# Nanobody substitutions against Replication factor A protein 3

The target is Replication factor A protein 3 from *Phaeodactylum tricornutum*.

Target sequence: MAEQPQGSYPRINGKMLQSGVYNDQLVSLMGRFVSMPNPDATVSFQCADQVVVTLSTEHAEVPPLDMIDGPVVEIVGQVATGQDPLMMFVVRELSKDLDLDVYNQMIEVQQNPKFQNYFAPIQA

Starting nanobody, numbered sequentially like the target: EVQLVESGGGLVQAGGSLRLFCAASGFTISNYFMAWLRQAPGKRREWVALINKNGQALYADSVKDRFTISRDNAKNTVSLQMNSLKPEDTAIYFCARLSSRGKSLWGQGTQVTVSS

The predicted pose of the binder on its target:
Amino acid sequence: MAEQPQGSYPRINGKMLQSGVYNDQLVSLMGRFVSMPNPDATVSFQCADQVVVTLSTEHAEVPPLDMIDGPVVEIVGQVATGQDPLMMFVVRELSKDLDLDVYNQMIEVQQNPKFQNYFAPIQA
Amino acid sequence: EVQLVESGGGLVQAGGSLRLFCAASGFTISNYFMAWLRQAPGKRREWVALINKNGQALYADSVKDRFTISRDNAKNTVSLQMNSLKPEDTAIYFCARLSSRGKSLWGQGTQVTVSS
Repeated sequence: MAEQPQGSYPRINGKMLQSGVYNDQLVSLMGRFVSMPNPDATVSFQCADQVVVTLSTEHAEVPPLDMIDGPVVEIVGQVATGQDPLMMFVVRELSKDLDLDVYNQMIEVQQNPKFQNYFAPIQA
Repeated sequence: EVQLVESGGGLVQAGGSLRLFCAASGFTISNYFMAWLRQAPGKRREWVALINKNGQALYADSVKDRFTISRDNAKNTVSLQMNSLKPEDTAIYFCARLSSRGKSLWGQGTQVTVSS
């Protein structure tokens, strides 16, 4: 198999993670840590779409205290099946000025072009 | 009985190459997330290369472009090609079947020593 260019992992949000479409894939997920690690080696992470998901800390460094409710981070990890937490492997701190709402809008446009409403939203 | 057995370790000069092999028995690797980890003296065990069932691979920054993980589902093996070896790569290397629920399976490990 040919290696993909840098940054080739699918970029997803919390709804996409929970959908099951990305099960068993390596993905990129952006957001903020919102809890200290639990005794079962998991941590809560708020994704760019505000959905809170559970990540496994077993295979990555435990986030330091100043990352909790702190900077935007990128997680590269393996989506599991059967309600198991995503296995995180890479944690990268990103710019504090990153606008997660804009980032999430870009993700949803890129991942679902047939149902895009971002250019002409439905009026109530 | 479920086992992972590593082989191919040894002593090599800096700049050299080694290929590690991992044979799985008691299960088939085809639906499992497989990895190589290493433990250097005085350090925690850390992942270096991962490969999921779809063949996607991820490498630690310290080994990227030098190490290549491969799986052979027909032979039930995982391998790690290590090129341009450095003294910092000296460690015990473990093959693993990773799990998000803390029940990862590991082998006994194989020693890699890189001399300057």

All structures and outcomes here are computed from predicted models of the interface, not measured.

## Step 1

What does N52L, in the binder's CDR2, do to the starting design?

It is computed to be strongly unfavorable. In the parent, the best design so far, N52 hydrogen-bonds to target Q78 and the backbone of target D24. Leucine is similar in size but its side chain cannot make these bonds, which probably explains why the variant has no reliable placement on the target.

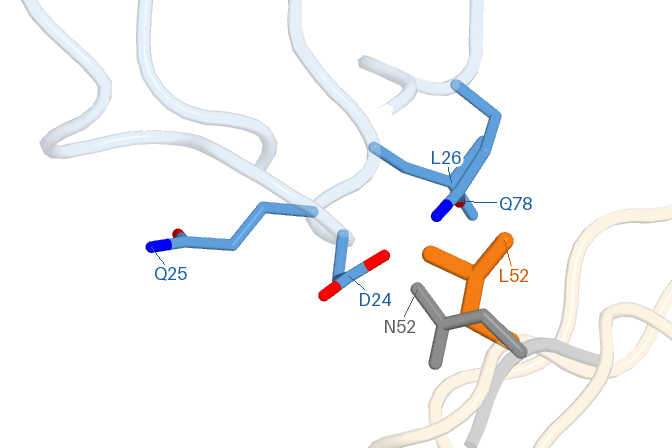
N52L laid onto the parent's pose near target D24, Q25, L26 and Q78, with the old side chain gray, the new one orange and the target's residues blue. These views use one predicted model apiece and draw its polar contacts as dashes; the discussion ignores those that don't recur across predictions.

## Step 2

How does the binder respond to S104Y in CDR3?

This substitution is computed to be unfavorable. The small serine only grazes target E58 and H59, and with tyrosine the binding arrangement becomes uncertain. Little contact was there to lose, so the ring may be hard to accommodate at this edge.

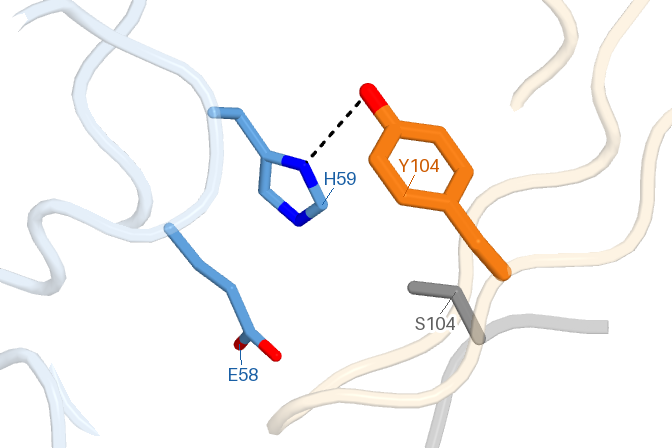
S104Y beside target E58 and H59.

## Step 3

What follows from L58W in CDR2?

The computed effect is very unfavorable. Binder L58 rests against target Y9, L26, V76 and F89, a hydrophobic patch well suited to leucine. Tryptophan is also hydrophobic, but its large, rigid ring plausibly fits poorly, and no dependable complex is predicted.

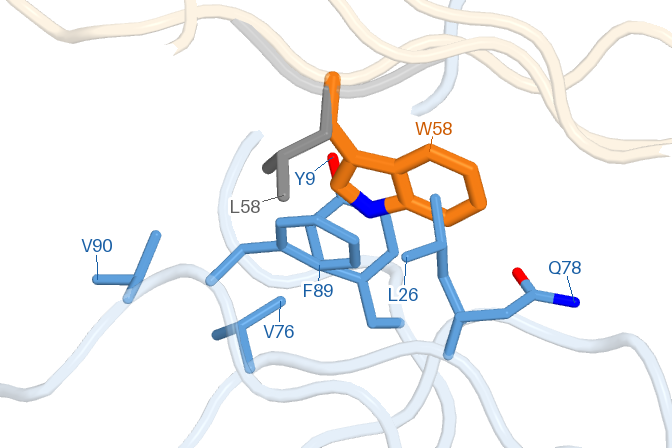
L58W laid onto the parent's pose among target Y9, L26, V76, Q78, F89 and V90.

## Step 4

How do F33L in CDR1 and L58T in CDR2 fare together?

The pair is computed to be strongly unfavorable. Binder F33 lies against target Q78, M87 and F89, while binder L58 covers the hydrophobic patch. Both replacements are smaller, and threonine adds a polar hydroxyl. Lost packing could explain the uncertain pose, but this step cannot apportion the blame.

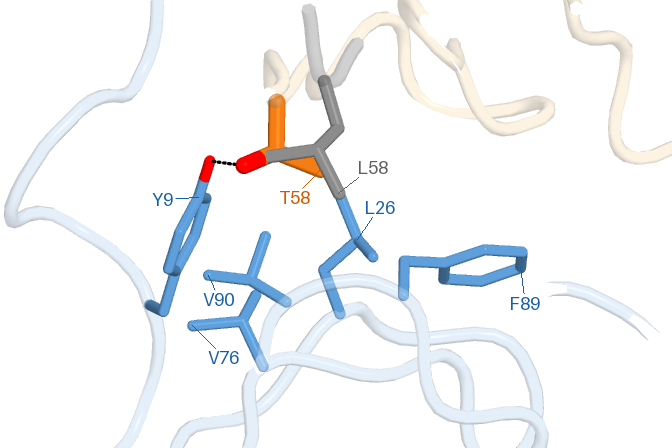
L58T among target Y9, L26, V76, F89 and V90.

## Step 5

What is the effect of Q56Y in CDR2?

It is computed to be highly unfavorable. Binder Q56 both leans on target L26 and hydrogen-bonds to its backbone. A stiff tyrosine ring probably cannot reproduce the reach and bonding geometry of the flexible amide, and the variant's position is left in doubt.

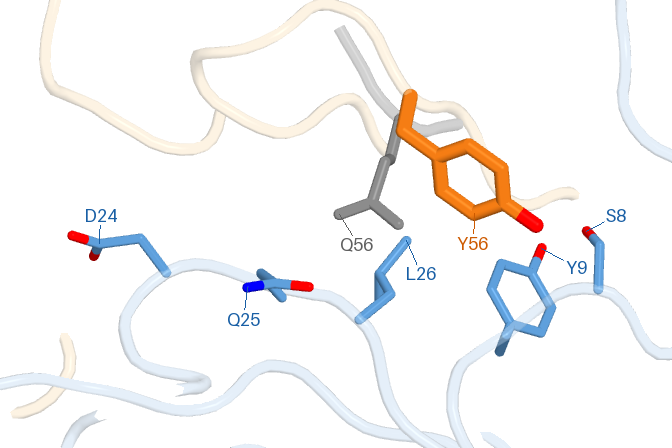
Q56Y laid onto the parent's pose near target S8, Y9, D24, Q25 and L26.

## Step 6

What happens with S104D in CDR3?

The substitution is computed to be favorable. Where serine only brushes target E58 and H59, aspartate forms a hydrogen bond to H59. A short carboxylate is a natural partner for histidine, and this bond may account for the gain. S104D is carried into the new parent.

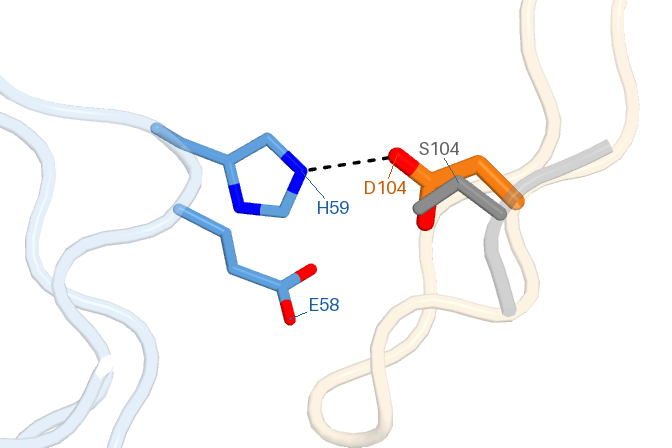
S104D beside target E58 and H59.

## Step 7

How does K53Q in CDR2 compare with the parent?

It is computed to be much less favorable. Binder K53 lies along target D24 and forms a salt bridge with it. Glutamine remains polar but lacks the positive charge. The variant cannot be placed with confidence, suggesting that this charge pair helps anchor the loop.

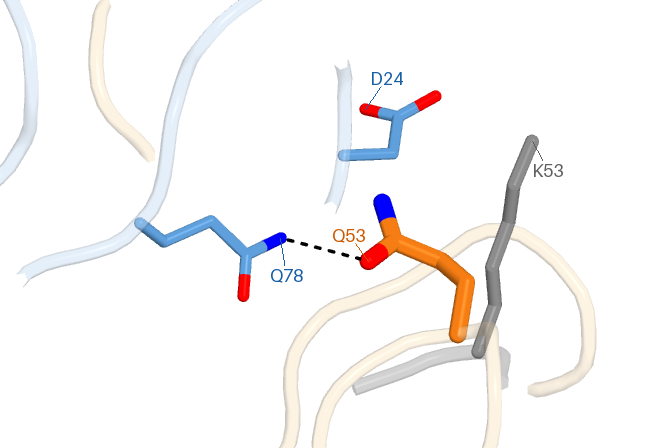
K53Q near target D24 and Q78.

## Step 8

What does G102K do in CDR3?

The change is computed to be unfavorable. Binder G102 makes only glancing contact with target E58. Lysine might in principle pair with that glutamate, but it finds no lasting target partner. The contacts explain little here, though losing glycine's backbone freedom may matter.

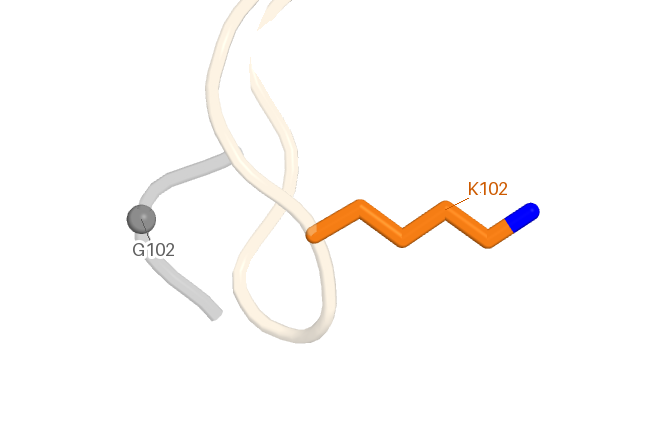
G102K, with the old binder laid onto the new pose and no target residue close enough to draw.

## Step 9

What comes of combining L98F and R101N, both in CDR3?

Together they are computed to be very unfavorable. Binder L98 sits against target F89, and binder R101 lies against target D84 in a salt bridge. Phenylalanine adds bulk at the first site, while asparagine removes reach and charge at the second. Either could be why no trustworthy pose emerges.

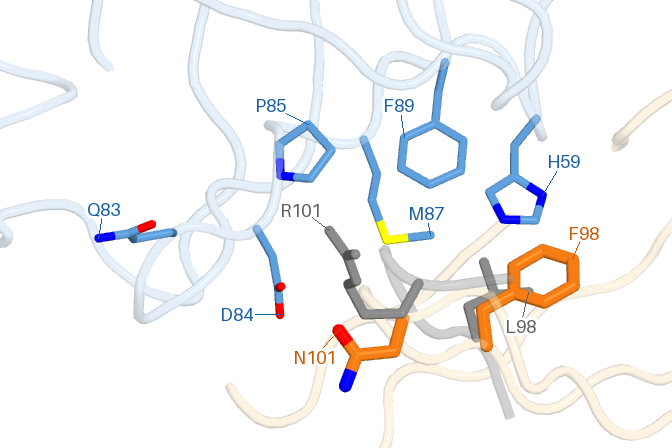
L98F and R101N near target H59, Q83, D84, P85, M87 and F89.

## Step 10

How does the parent respond to Y59N in CDR2 with D104S in CDR3?

This combination is computed to be unfavorable. Binder Y59 rests on target Q6, which the shorter asparagine hardly reaches. Serine at binder position 104 gives up the hydrogen bond to target H59, and binder L58 also loses its packing against target F89. The result mirrors step 6, where the opposite change at 104 helps, so the separate cost of Y59N is unknown.

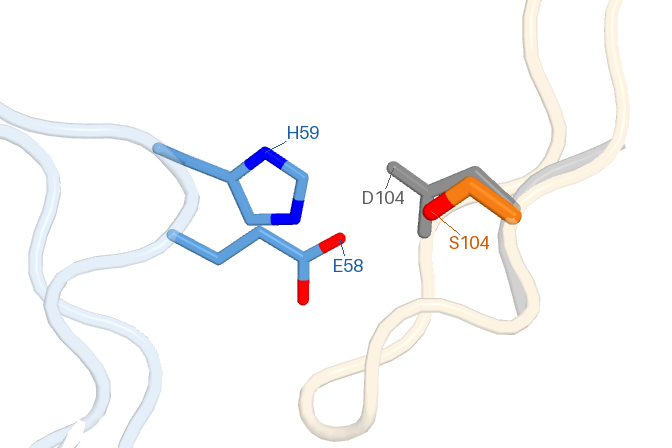
D104S beside target E58 and H59.

## Step 11

What do L58F in CDR2 and R101K in CDR3 do together?

Their computed effect is strongly unfavorable, with no reliable pose. Binder L58 contacts target Y9, L26, V76, F89 and V90, and a flat ring may not match that surface. Lysine keeps the charge that binder R101 offers target D84, but lacks arginine's forked bonding group. Both substitutions preserve chemical class, yet at least one, or their combination, is poorly tolerated.

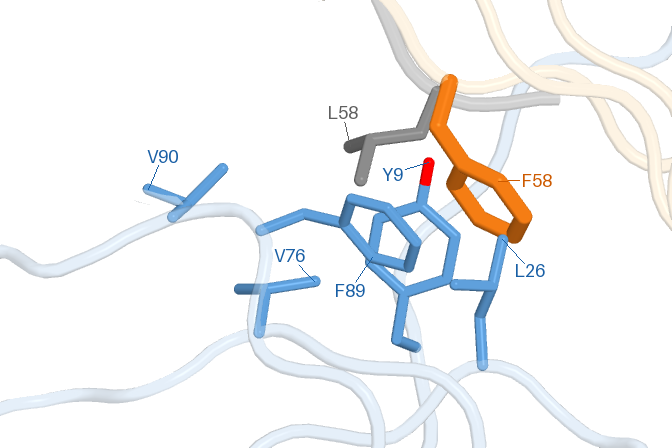
L58F laid onto the parent's pose among target Y9, L26, V76, F89 and V90.

## Step 12

What is the result of K53I in CDR2 with S99E in CDR3?

The pair is computed to be highly unfavorable, and the arrangement of the complex is uncertain. Isoleucine cannot keep binder K53's salt bridge to target D24, a loss that could suffice, judging by step 7. Binder S99 only skims target H59 and M87, and the effect of a longer, charged glutamate there is not isolated.

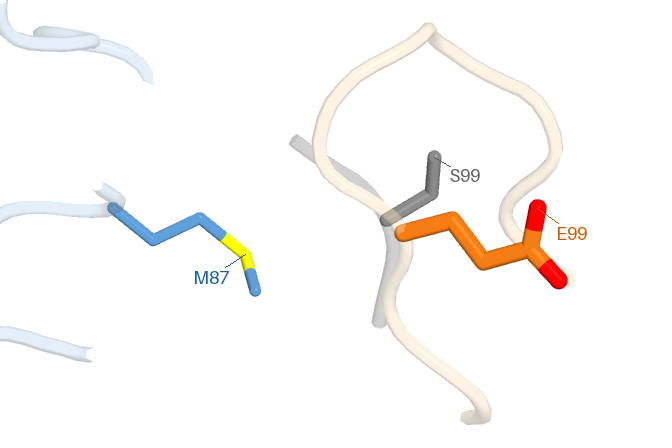
S99E laid onto the parent's pose near target M87.

## Step 13

How does A57T in CDR2 fare?

It is computed to be favorable. Both alanine and threonine hydrogen-bond through their backbone to target Y9, so the local contacts do not explain the gain. Elsewhere, binder S100 begins to pack against target D84, perhaps reflecting a small shift in how the binder sits. A57T joins S104D in the parent.

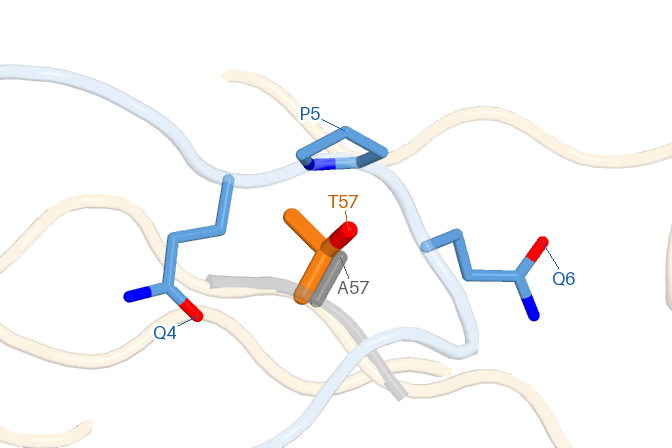
A57T near target Q4, P5 and Q6.

## Step 14

What does S100P do in CDR3?

The substitution is computed to be roughly neutral. Binder S100 hydrogen-bonds to target D84 and lies against D84 and M87. Proline loses the bond but keeps that packing and adds contact with target A80. The loss and gain may cancel, and the parent keeps serine.

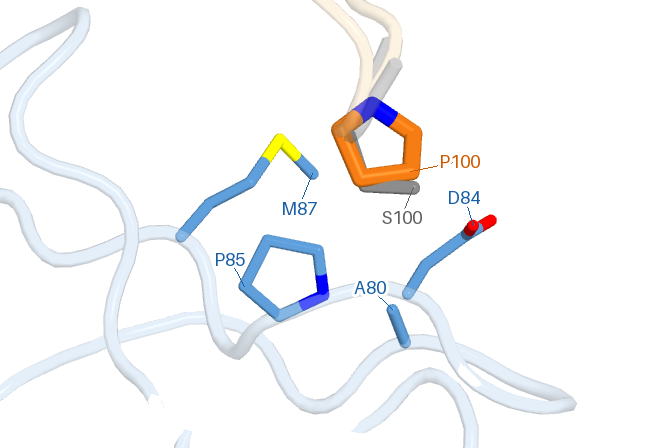
S100P near target A80, D84, P85 and M87.

## Step 15

How do L58F in CDR2 and S100N in CDR3 compare with the parent?

They are computed to be far less favorable, leaving no dependable pose. Phenylalanine again replaces the leucine on the target's hydrophobic patch, while asparagine may disturb binder S100's contacts with target D84 and M87. L58F is the likelier culprit, since it also appears in step 11 and position 100 tolerates proline, but it is not tested alone.

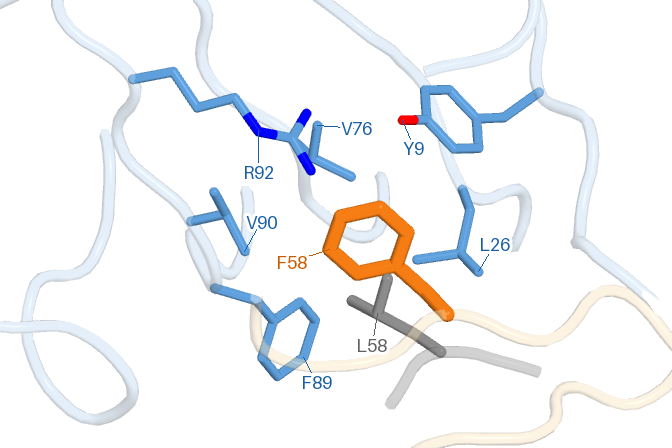
L58F among target Y9, L26, V76, F89, V90 and R92.

## Step 16

What follows from F33L in CDR1 with D104S in CDR3?

This pair is computed to be favorable. Binder L33 keeps phenylalanine's contacts with target Q78, M87 and F89. In this parent, binder D104 only grazes target H59, so serine has no bond to forfeit.

Elsewhere, binder L50 gains packing on target L26, and binder L98 and S99 engage target H59, through packing and a backbone hydrogen bond respectively. Binder S100 loses its hold on target D84. The smaller leucine may let the binder settle differently, though neither substitution can be credited alone. Its tolerance here also points toward L58T as the problem in step 4. Both substitutions are carried forward alongside A57T.

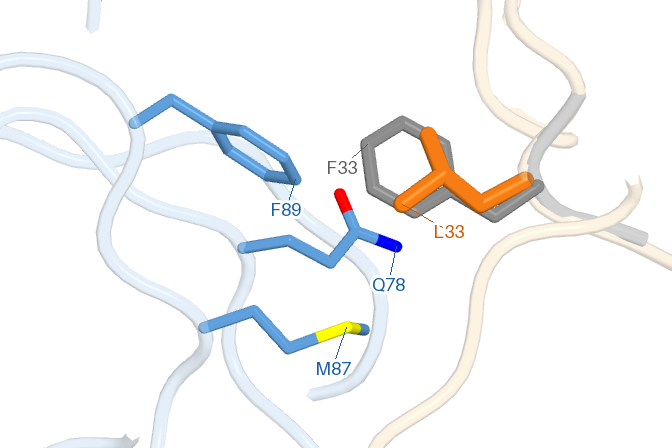
F33L against target Q78, M87 and F89.

## Step 17

What happens with L58Q in CDR2 and L98K in CDR3?

The computed outcome is very unfavorable. Binder L58 covers the hydrophobic patch that includes target F89, and binder L98 rests against target H59 and the same F89. Burying an amide or a charge against nonpolar surface is costly, so either substitution could underlie the uncertain pose.

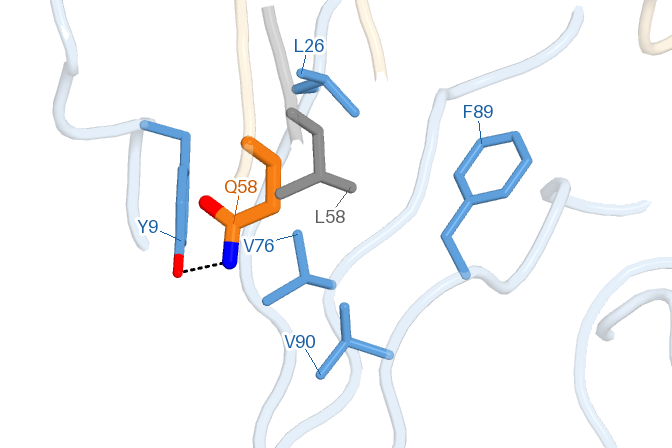
L58Q among target Y9, L26, V76, F89 and V90.

## Step 18

What is the effect of Y32H in CDR1?

It is computed to make essentially no difference. Neither tyrosine nor histidine keeps a steady contact with the target, which probably explains the indifference, even right beside binder L33. The parent retains Y32.

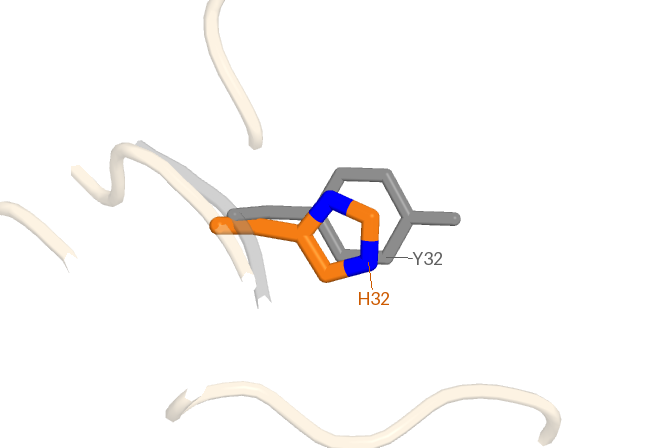
Y32H, with no target residue close enough to draw.

## Step 19

How does the binder respond to L58Y in CDR2?

L58Y is computed to be strongly unfavorable, with no convincing placement on the target. Tyrosine puts a rigid ring and a hydroxyl where leucine meets target Y9, L26, V76, F89 and V90. Every variant replacing binder L58 fares badly, whether the new residue is aromatic or polar, suggesting that this patch selects for shape as well as hydrophobicity.

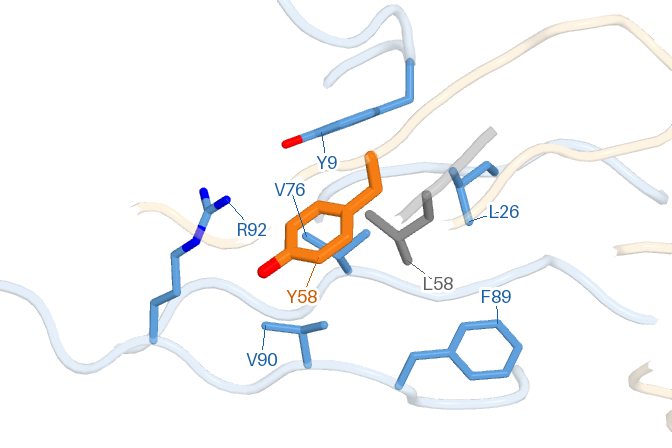
L58Y among target Y9, L26, V76, F89, V90 and R92.

## The resulting design

The best design is the one from step 16: EVQLVESGGGLVQAGGSLRLFCAASGFTISNYLMAWLRQAPGKRREWVALINKNGQTLYADSVKDRFTISRDNAKNTVSLQMNSLKPEDTAIYFCARLSSRGKSLWGQGTQVTVSS

It differs from the start by F33L and A57T, with position 104 back at serine. It is computed to be far more favorable than the start, and its interface is predicted with confidence.

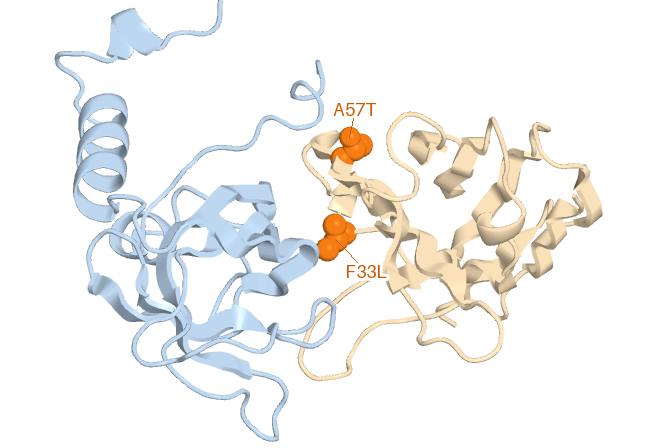
The whole final complex, with the target pale blue, the binder pale orange and the side chains that differ from the start as orange spheres.

## What this target wants from a binder

The predictions favor nonpolar packing around target F89, supplied by binder L33, W47, L50, L58 and L98. Leucine at 58 has the strongest support: tryptophan and tyrosine are each unfavorable alone, and phenylalanine, threonine and glutamine appear only in unfavorable pairs.

Around that core, they favor specific polar partners. Binder N52 and Q56 offer amides to the target backbone at D24 and L26, and binder K53 offers a positive charge to D24. Binder N54 also bonds to the D24 backbone, and binder R44 pairs with target E61, though neither is varied. Binder R101 pairs with target D84 and seems worth keeping, although it is only changed alongside other residues.

At the edges, the models prefer threonine to alanine at binder position 57 and glycine to lysine at 102. Position 104 suits serine or aspartate, depending on the surrounding design, while 32 accepts histidine and 100 accepts proline. The predictions argue against rings at 56, 58 and 104, polar side chains on the hydrophobic patch, and removing the amide at 52 or the charge at 53.